Mutating a minibinder against arginase

The target was arginase from Pseudomonadota, or possibly one domain of it: MSTKVLHLIGAEVGEGASDGGCKWGAAALREQGIAQVLANTGRNVTWGDNVTAQALQANTRLEAIEVFSQQLAQSVEKALRHGHQPLVVGGDHSCAVGTWSAVAESLRPSGGLGLIWIDAHLDAHTPETSDSQAPHGMPLASLLGHGSVGMTHLYGWGGKLQAANVVVIGARSYEAPEKALLERLGVRVMFMEEVLERGFAACFEEARTIVKANTAGWGITFDLDGLDPLDAPGTGTPVETGIRLADALPVLAGCSHDPDFVAMELTEYNPLRDFGGRTAQAAMQLVCSVLAPDSQALAMAA

The starting design was a 77-residue minibinder: DDFFDFYDDDFVFEVISIARRLMAALSKNGLSDSFNVKQLRALLAKVENGGDDETFDEFIRLYLKLRREYNRYERRR

All structures were computer models, and every effect on binding was predicted from them rather than measured.

Round 1 combined the binder mutations Ile18→Arg and Leu64→Trp, and was predicted to be severely damaging. Ile18, in helix 1, had rested against the target's Leu272 and Phe275, and Leu64, in helix 3, against its Trp24, Pro271 and Leu272. The mutant could not be placed reliably, so there were no new contacts to inspect. A charge on a nonpolar patch or a bulky indole in a leucine-sized space could each have been responsible. The starting design remained the running best.

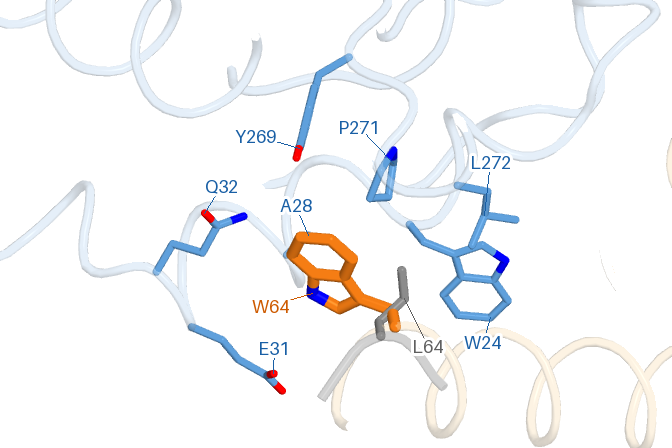
Leu64→Trp near the target's Trp24, Pro271 and Leu272, with the old side chain in gray, the new one in orange and target residues in blue. The close-ups each come from a single predicted structure, whose polar contacts are dashed; only those that persist from model to model count as bonds in the text.

In round 2, Ile60→Val and Arg68→Leu, both in helix 3, were predicted to be advantageous. Val60 kept the contact with the target's Trp24 despite being one carbon smaller. Leu68 still lay against the target's Glu31 and Gln32 but gave up the arginine's salt bridge to Glu31, which was apparently dispensable. Around Trp24, the binder's Tyr7 and Phe11 came into contact while its Asp57 and Arg61 drew back. More aromatic surroundings may have suited that indole, though neither mutation could be credited alone. Both were carried forward in the new running best.

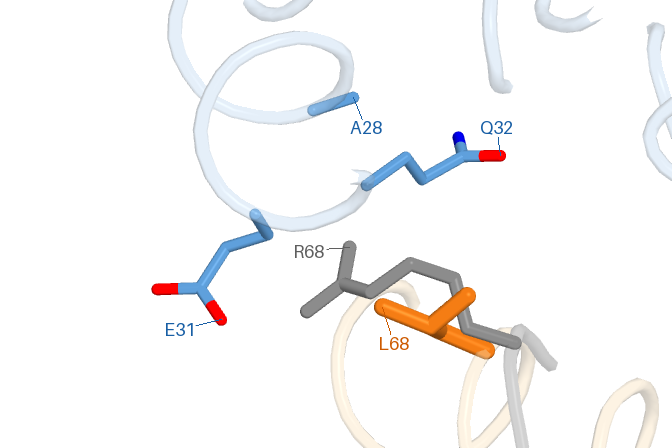
Arg68→Leu beside the target's Ala28, Glu31 and Gln32.

Round 3 tried Phe6→Gln and Phe11→Leu, a pair predicted to be damaging. Phe6, in the binder's N-terminal loop, had covered the target's Gly14, Glu15 and Gly20, whereas Gln6 made a backbone hydrogen bond with Gly20 and also hydrogen-bonded to Lys23. In helix 1, Leu11 kept the target's Leu272 but traded Gly20, Gly21 and Trp24 for Asp19 and Arg273, and the binder shifted. Flat rings lie well over the exposed backbone of glycines, and the new polar contacts may not have repaid the loss of both rings.

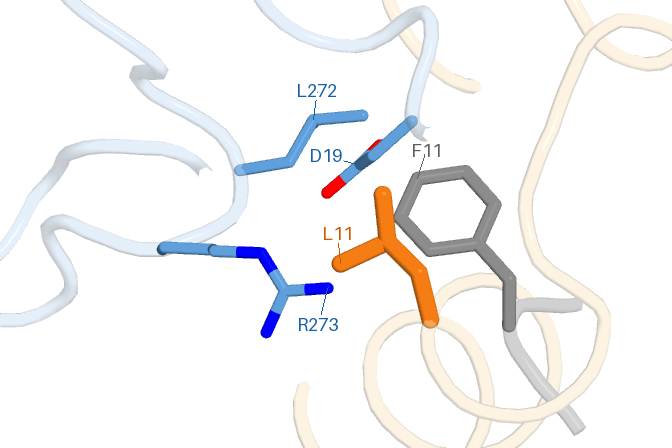
Phe11→Leu near the target's Asp19, Leu272 and Arg273, with the old binder overlaid on the new pose.

Val60→Phe with Leu64→Trp, in round 4, was predicted to be highly damaging. The original side chains sat one helical turn apart, both touching the target's Trp24, and no trustworthy complex emerged once they were enlarged. Crowding was the likeliest explanation. It would also fit round 1, although Trp64 was not tested alone in either case.

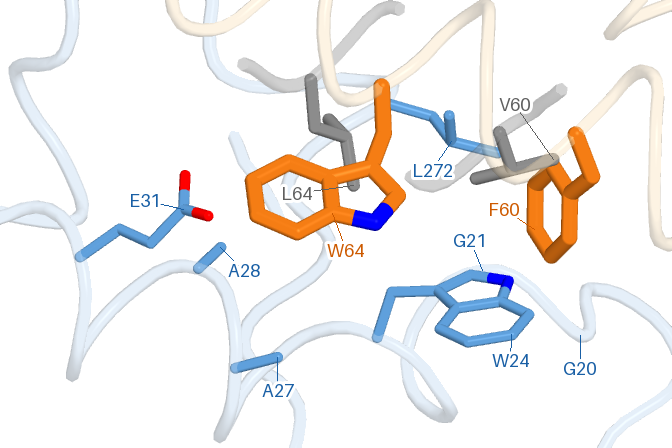
Leu64→Trp and Val60→Phe with the target's Gly20, Gly21, Trp24 and Leu272.

Round 5 introduced Arg67→Leu and Arg72→Pro, and the predicted effect was severely damaging. Arg67 had leaned on the target's Phe275, while Arg72 only grazed its Glu31 and Gln32. The mutant found no convincing position on the target. Proline lacks the amide hydrogen that a helix needs and may have distorted helix 3, but that could not be separated from the loss of Arg67.

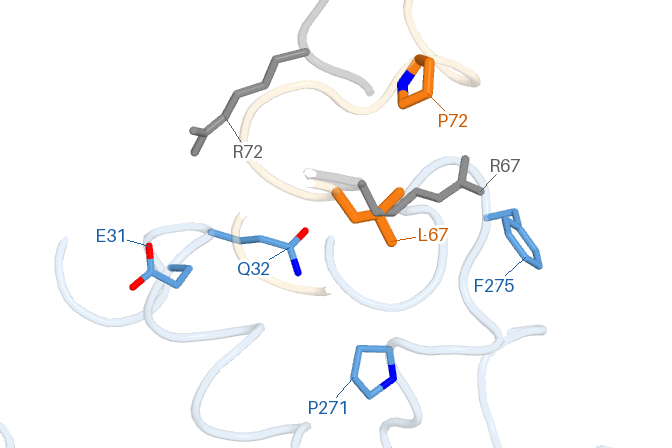
Arg67→Leu and Arg72→Pro near the target's Glu31, Gln32, Pro271 and Phe275.

Val60→Tyr and Asn71→Ile followed in round 6 and were predicted to be very damaging. Val60 had touched the target's Trp24, and Asn71, further along helix 3, had hydrogen-bonded to the backbone of its Phe275 and sat against Gly276. The new arrangement was too uncertain to read. An aromatic ring at binder position 60 may again have been too large, and an isoleucine side chain cannot form a hydrogen bond.

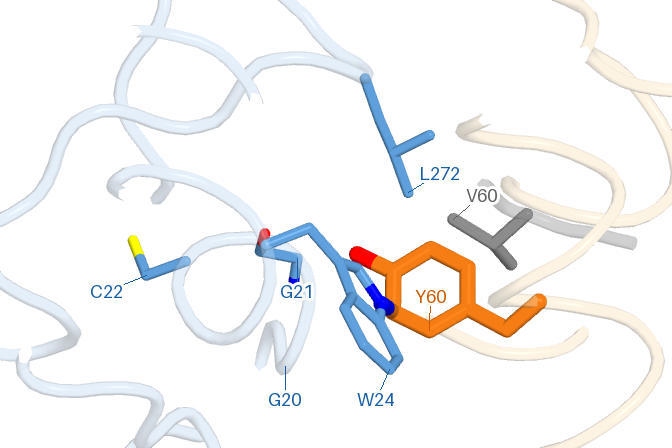
Val60→Tyr among the target's Gly20, Gly21, Trp24 and Leu272.

In round 7, Ile18→Leu plus Arg67→Gln was predicted to be strongly damaging. Leu18 reached the target's Leu272 and Phe275 just as isoleucine had. Gln67, however, lost Phe275 and found no lasting partner, and the binder's Asn71 lost its hydrogen bond to that residue's backbone. This suggested a weakened hold around Phe275, although leucine's different branching may have contributed.

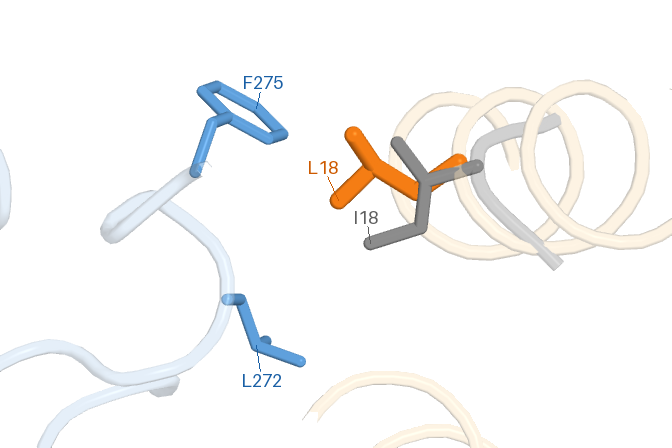
Ile18→Leu beside the target's Leu272 and Phe275.

Round 8 paired Phe11→Leu with Asn71→Arg and was predicted to be tolerated, with essentially no change. Leu11 left the target's Gly20, Gly21 and Trp24 to lie on Leu272 and Arg273, and the binder moved, breaking the salt bridge from its Glu14 to Arg273. Arg71 gave up the target's Gly276 but hydrogen-bonded to the backbones of both Asp274 and Phe275, while the binder's Phe6 gained a backbone hydrogen bond with the target's Gly20. Gains and losses seemed to cancel, and neither mutation was kept.

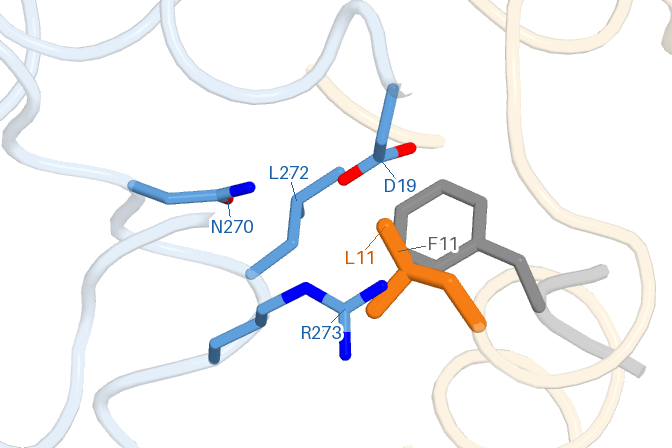
Phe11→Leu with the target's Asp19, Asn270, Leu272 and Arg273, the old binder superimposed on the new pose.

When round 9 combined Arg67→Gln with Asn71→Arg, the result was predicted to be damaging. Gln67 only brushed the target's Phe275. Arg71 stayed against the target's Gly276 and hydrogen-bonded to Gln32 and the Asp274 backbone instead of the Phe275 backbone. Both designs containing Gln67 had now fared poorly, consistent with arginine's long side chain and flat cationic end being better partners for the Phe275 ring.

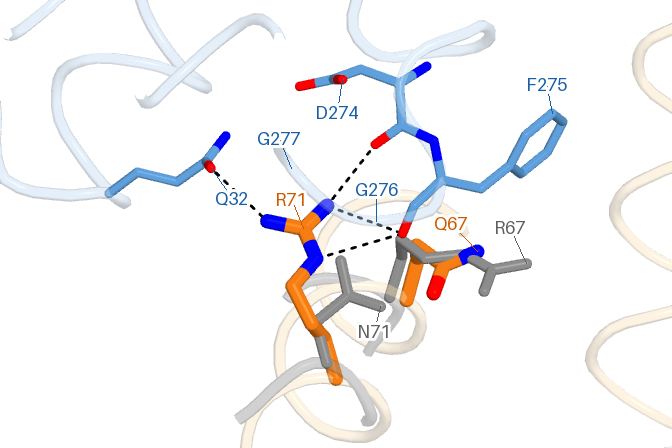
Asn71→Arg and Arg67→Gln near the target's Gln32, Asp274, Phe275 and Gly276.

Phe6→Asn and Asp57→Phe, in round 10, were predicted to be damaging. Asn6 held none of the phenylalanine's contacts with the target's Gly14, Glu15 and Gly20. In helix 3, Phe57 settled against the target's Trp24, which the aspartate had scarcely reached. The binder shifted, its Tyr7 leaving Trp24 and its Phe4 leaving the target's Thr60 and Arg61. The new ring may have won its contact at the expense of the binder's loop.

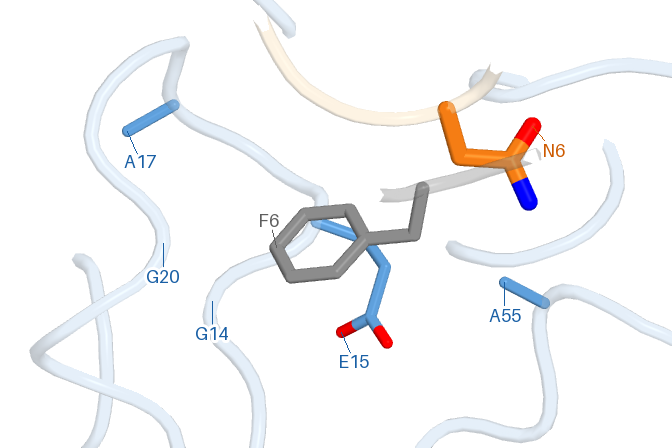
Phe6→Asn with the target's Gly14, Glu15 and Gly20.

Round 11 brought Ile18→His and Arg61→Ile, together predicted to be damaging. His18 retained the target's Phe275 but lost Leu272, while binder position 61 stayed at the fringe of the target's Trp24. The binder's Arg67 gained hydrogen bonds to the target backbone at Pro271 and Asp274, and its Asn71 came away from Gly276. A polar imidazole was probably a poorer match than isoleucine for the nonpolar patch.

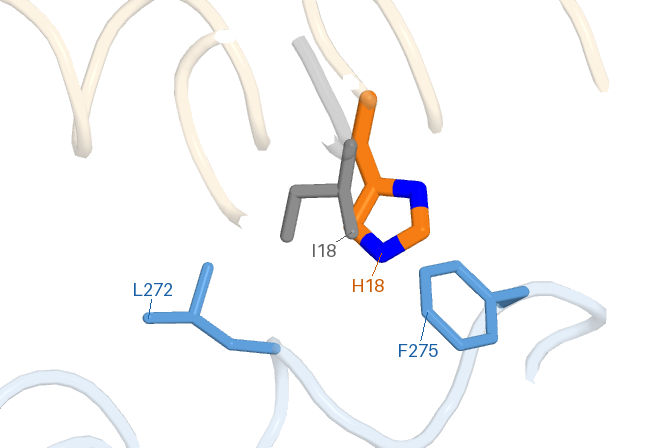
Ile18→His next to the target's Leu272 and Phe275.

In round 12, Arg61→Lys and Arg72→Asn were predicted to be tolerated, making no real difference. Lys61 made fuller contact with the target's Trp24, and Asn72 lost the arginine's faint touch on its Glu31 and Gln32. Neither arginine appeared essential, which suggested that the trouble in round 5 came from the proline itself or from Leu67. The running best was unchanged.

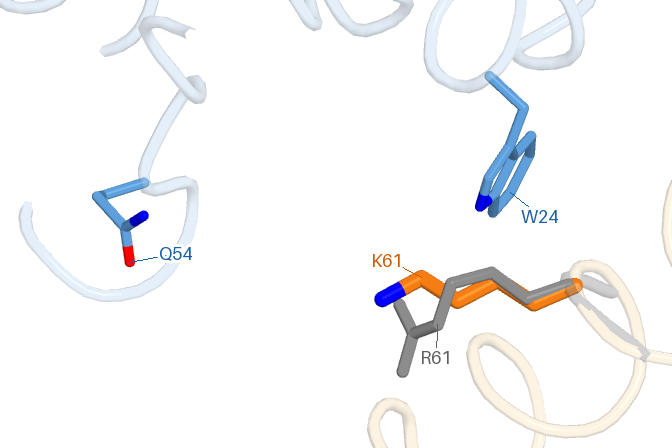
Arg61→Lys near the target's Trp24 and Gln54.

Round 13 made two loop mutations, Phe3→Asn and Phe6→Gly, which were predicted to be tolerated but neutral. Asn3 let go of the target's Gln57, and Gly6 of its Gly14, Glu15 and Gly20, with nothing gained elsewhere. The contacts did not explain why this cost so little. It did argue against blaming rounds 3 and 10 solely on the missing Phe6 ring. The pair was not carried forward.

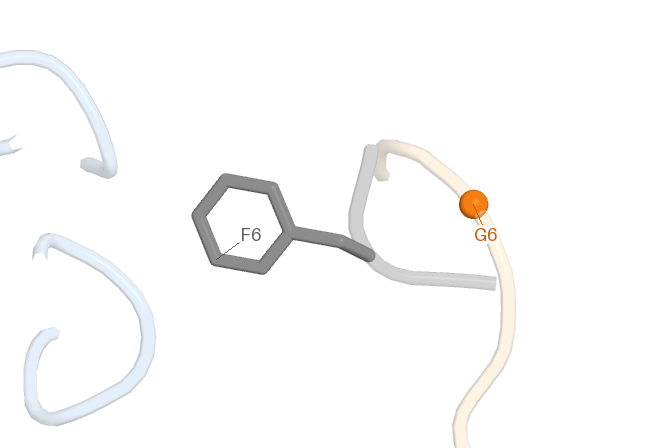
Phe6→Gly with the old binder overlaid on the new pose and no target residue near enough to draw.

Tyr7→Glu with Asp57→His, in round 14, was predicted to be severely damaging. The loop residue Tyr7 had lain against the target's Trp24, whereas Glu7 made no stable contact. His57 reached Trp24, but evidently did not rescue the design. Replacing a ring with another carboxylate in an already acidic loop was a plausible cause. So was the histidine, since a ring at binder position 57 had also accompanied the loss in round 10.

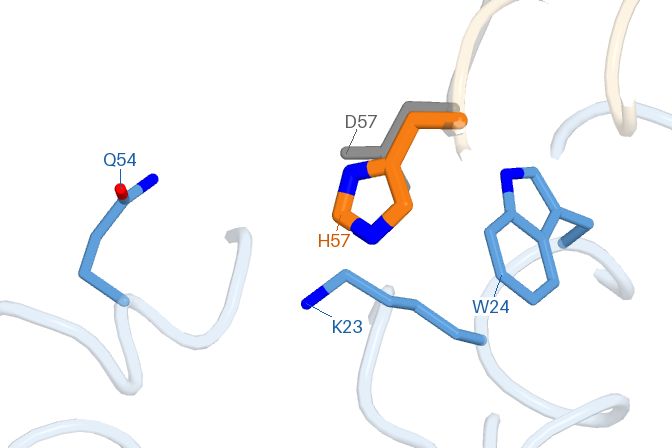
Asp57→His beside the target's Lys23, Trp24 and Gln54.

Round 15 tested Phe11→Leu and Arg75→Ala, which were predicted to be tolerated, about level with the running best. Ala75, in helix 3, lost the arginine's hydrogen bond to the target's Gly276 backbone. Leu11 again exchanged the target's Gly20, Gly21 and Trp24 for Asp19 and Arg273, while the binder's Phe6 and Tyr7 formed new hydrogen bonds that may have compensated. All three Leu11 designs had shifted, suggesting that Phe11 helped set the binder's position. Neither mutation was retained.

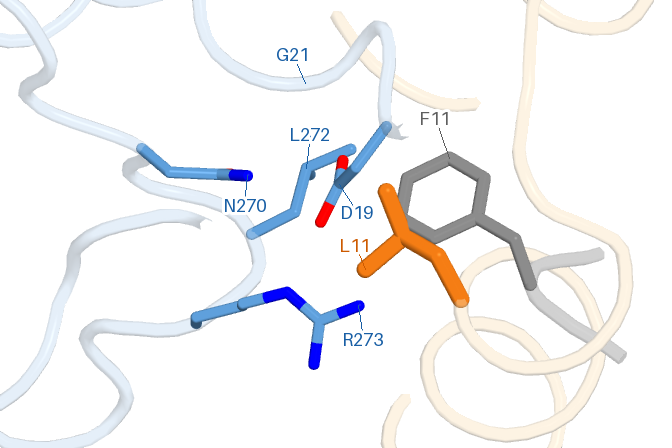
Phe11→Leu near the target's Asp19, Gly21, Leu272 and Arg273, with the old binder laid over the new pose.

In round 16, Phe6→Gly together with Tyr7→Phe was predicted to be advantageous. Gly6 made no persistent contact, but Phe7 kept the target's Trp24, took over Gly14, Glu15 and Gly20 from the departed ring, and added Lys23. In helix 3, Phe56 met the target's Trp24, Asp57 hydrogen-bonded to it, and Arg61 formed a salt bridge with the target's Glu12, although Arg75 lost its hydrogen bond. Gly6 had brought no gain alongside Asn3 in round 13, which pointed to Phe7 or to the combination. Glycine may have supplied the room and flexibility for a ring without a hydroxyl to settle further in. Both mutations were kept.

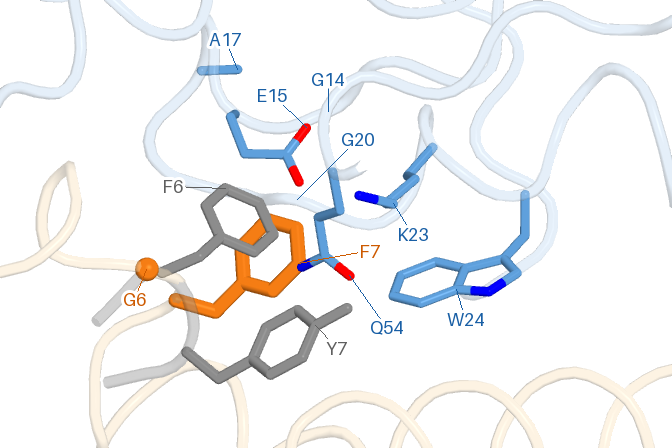
Tyr7→Phe and Phe6→Gly with the target's Gly14, Glu15, Gly20, Lys23 and Trp24.

The best design overall carried Phe6→Gly, Tyr7→Phe, Ile60→Val and Arg68→Leu. Its interface was modelled with confidence, and it was predicted to be far better than the starting design.

Its sequence was: DDFFDGFDDDFVFEVISIARRLMAALSKNGLSDSFNVKQLRALLAKVENGGDDETFDEFVRLYLKLRLEYNRYERRR

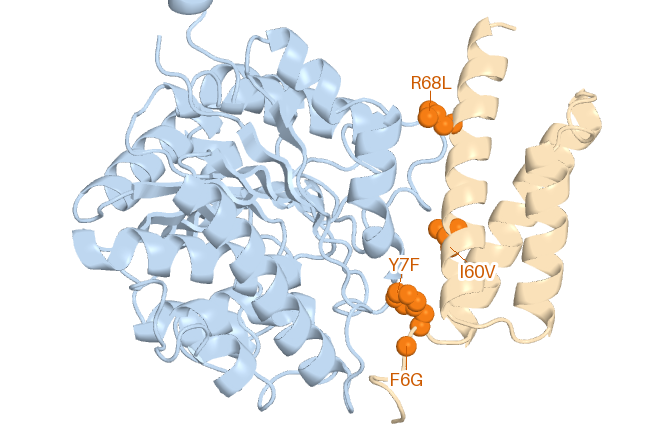
The whole final complex, with the target in pale blue, the binder in pale orange and the side chains that differ from the start as orange spheres.

Overall, the predictions favored a binder that covered two neighboring target patches, one around Trp24 and Gly20 and the other around Leu272 and Phe275. At the first, they favored phenylalanine at binder position 7 with glycine at 6, and modest aliphatic side chains at 60 and 64, namely valine and leucine. The binder's Phe11 bridged the patches, though leucine was tolerated in some pairings with a shifted pose. At the second, they favored isoleucine at 18, arginine at 67 and a hydrogen-bonding side chain at 71 to meet the target backbone. Leucine served at 68, against the target's Glu31 and Gln32, while binder positions 3, 61, 72 and 75 each accepted a substitution.

Because the mutations came in pairs, the warnings about single residues remained inferences. The predictions disfavored designs with aromatic rings at binder positions 57, 60 or 64, an acid at 7, an amide side chain at 6, a polar residue at 18, a shorter side chain at 67, isoleucine at 71 or proline within helix 3.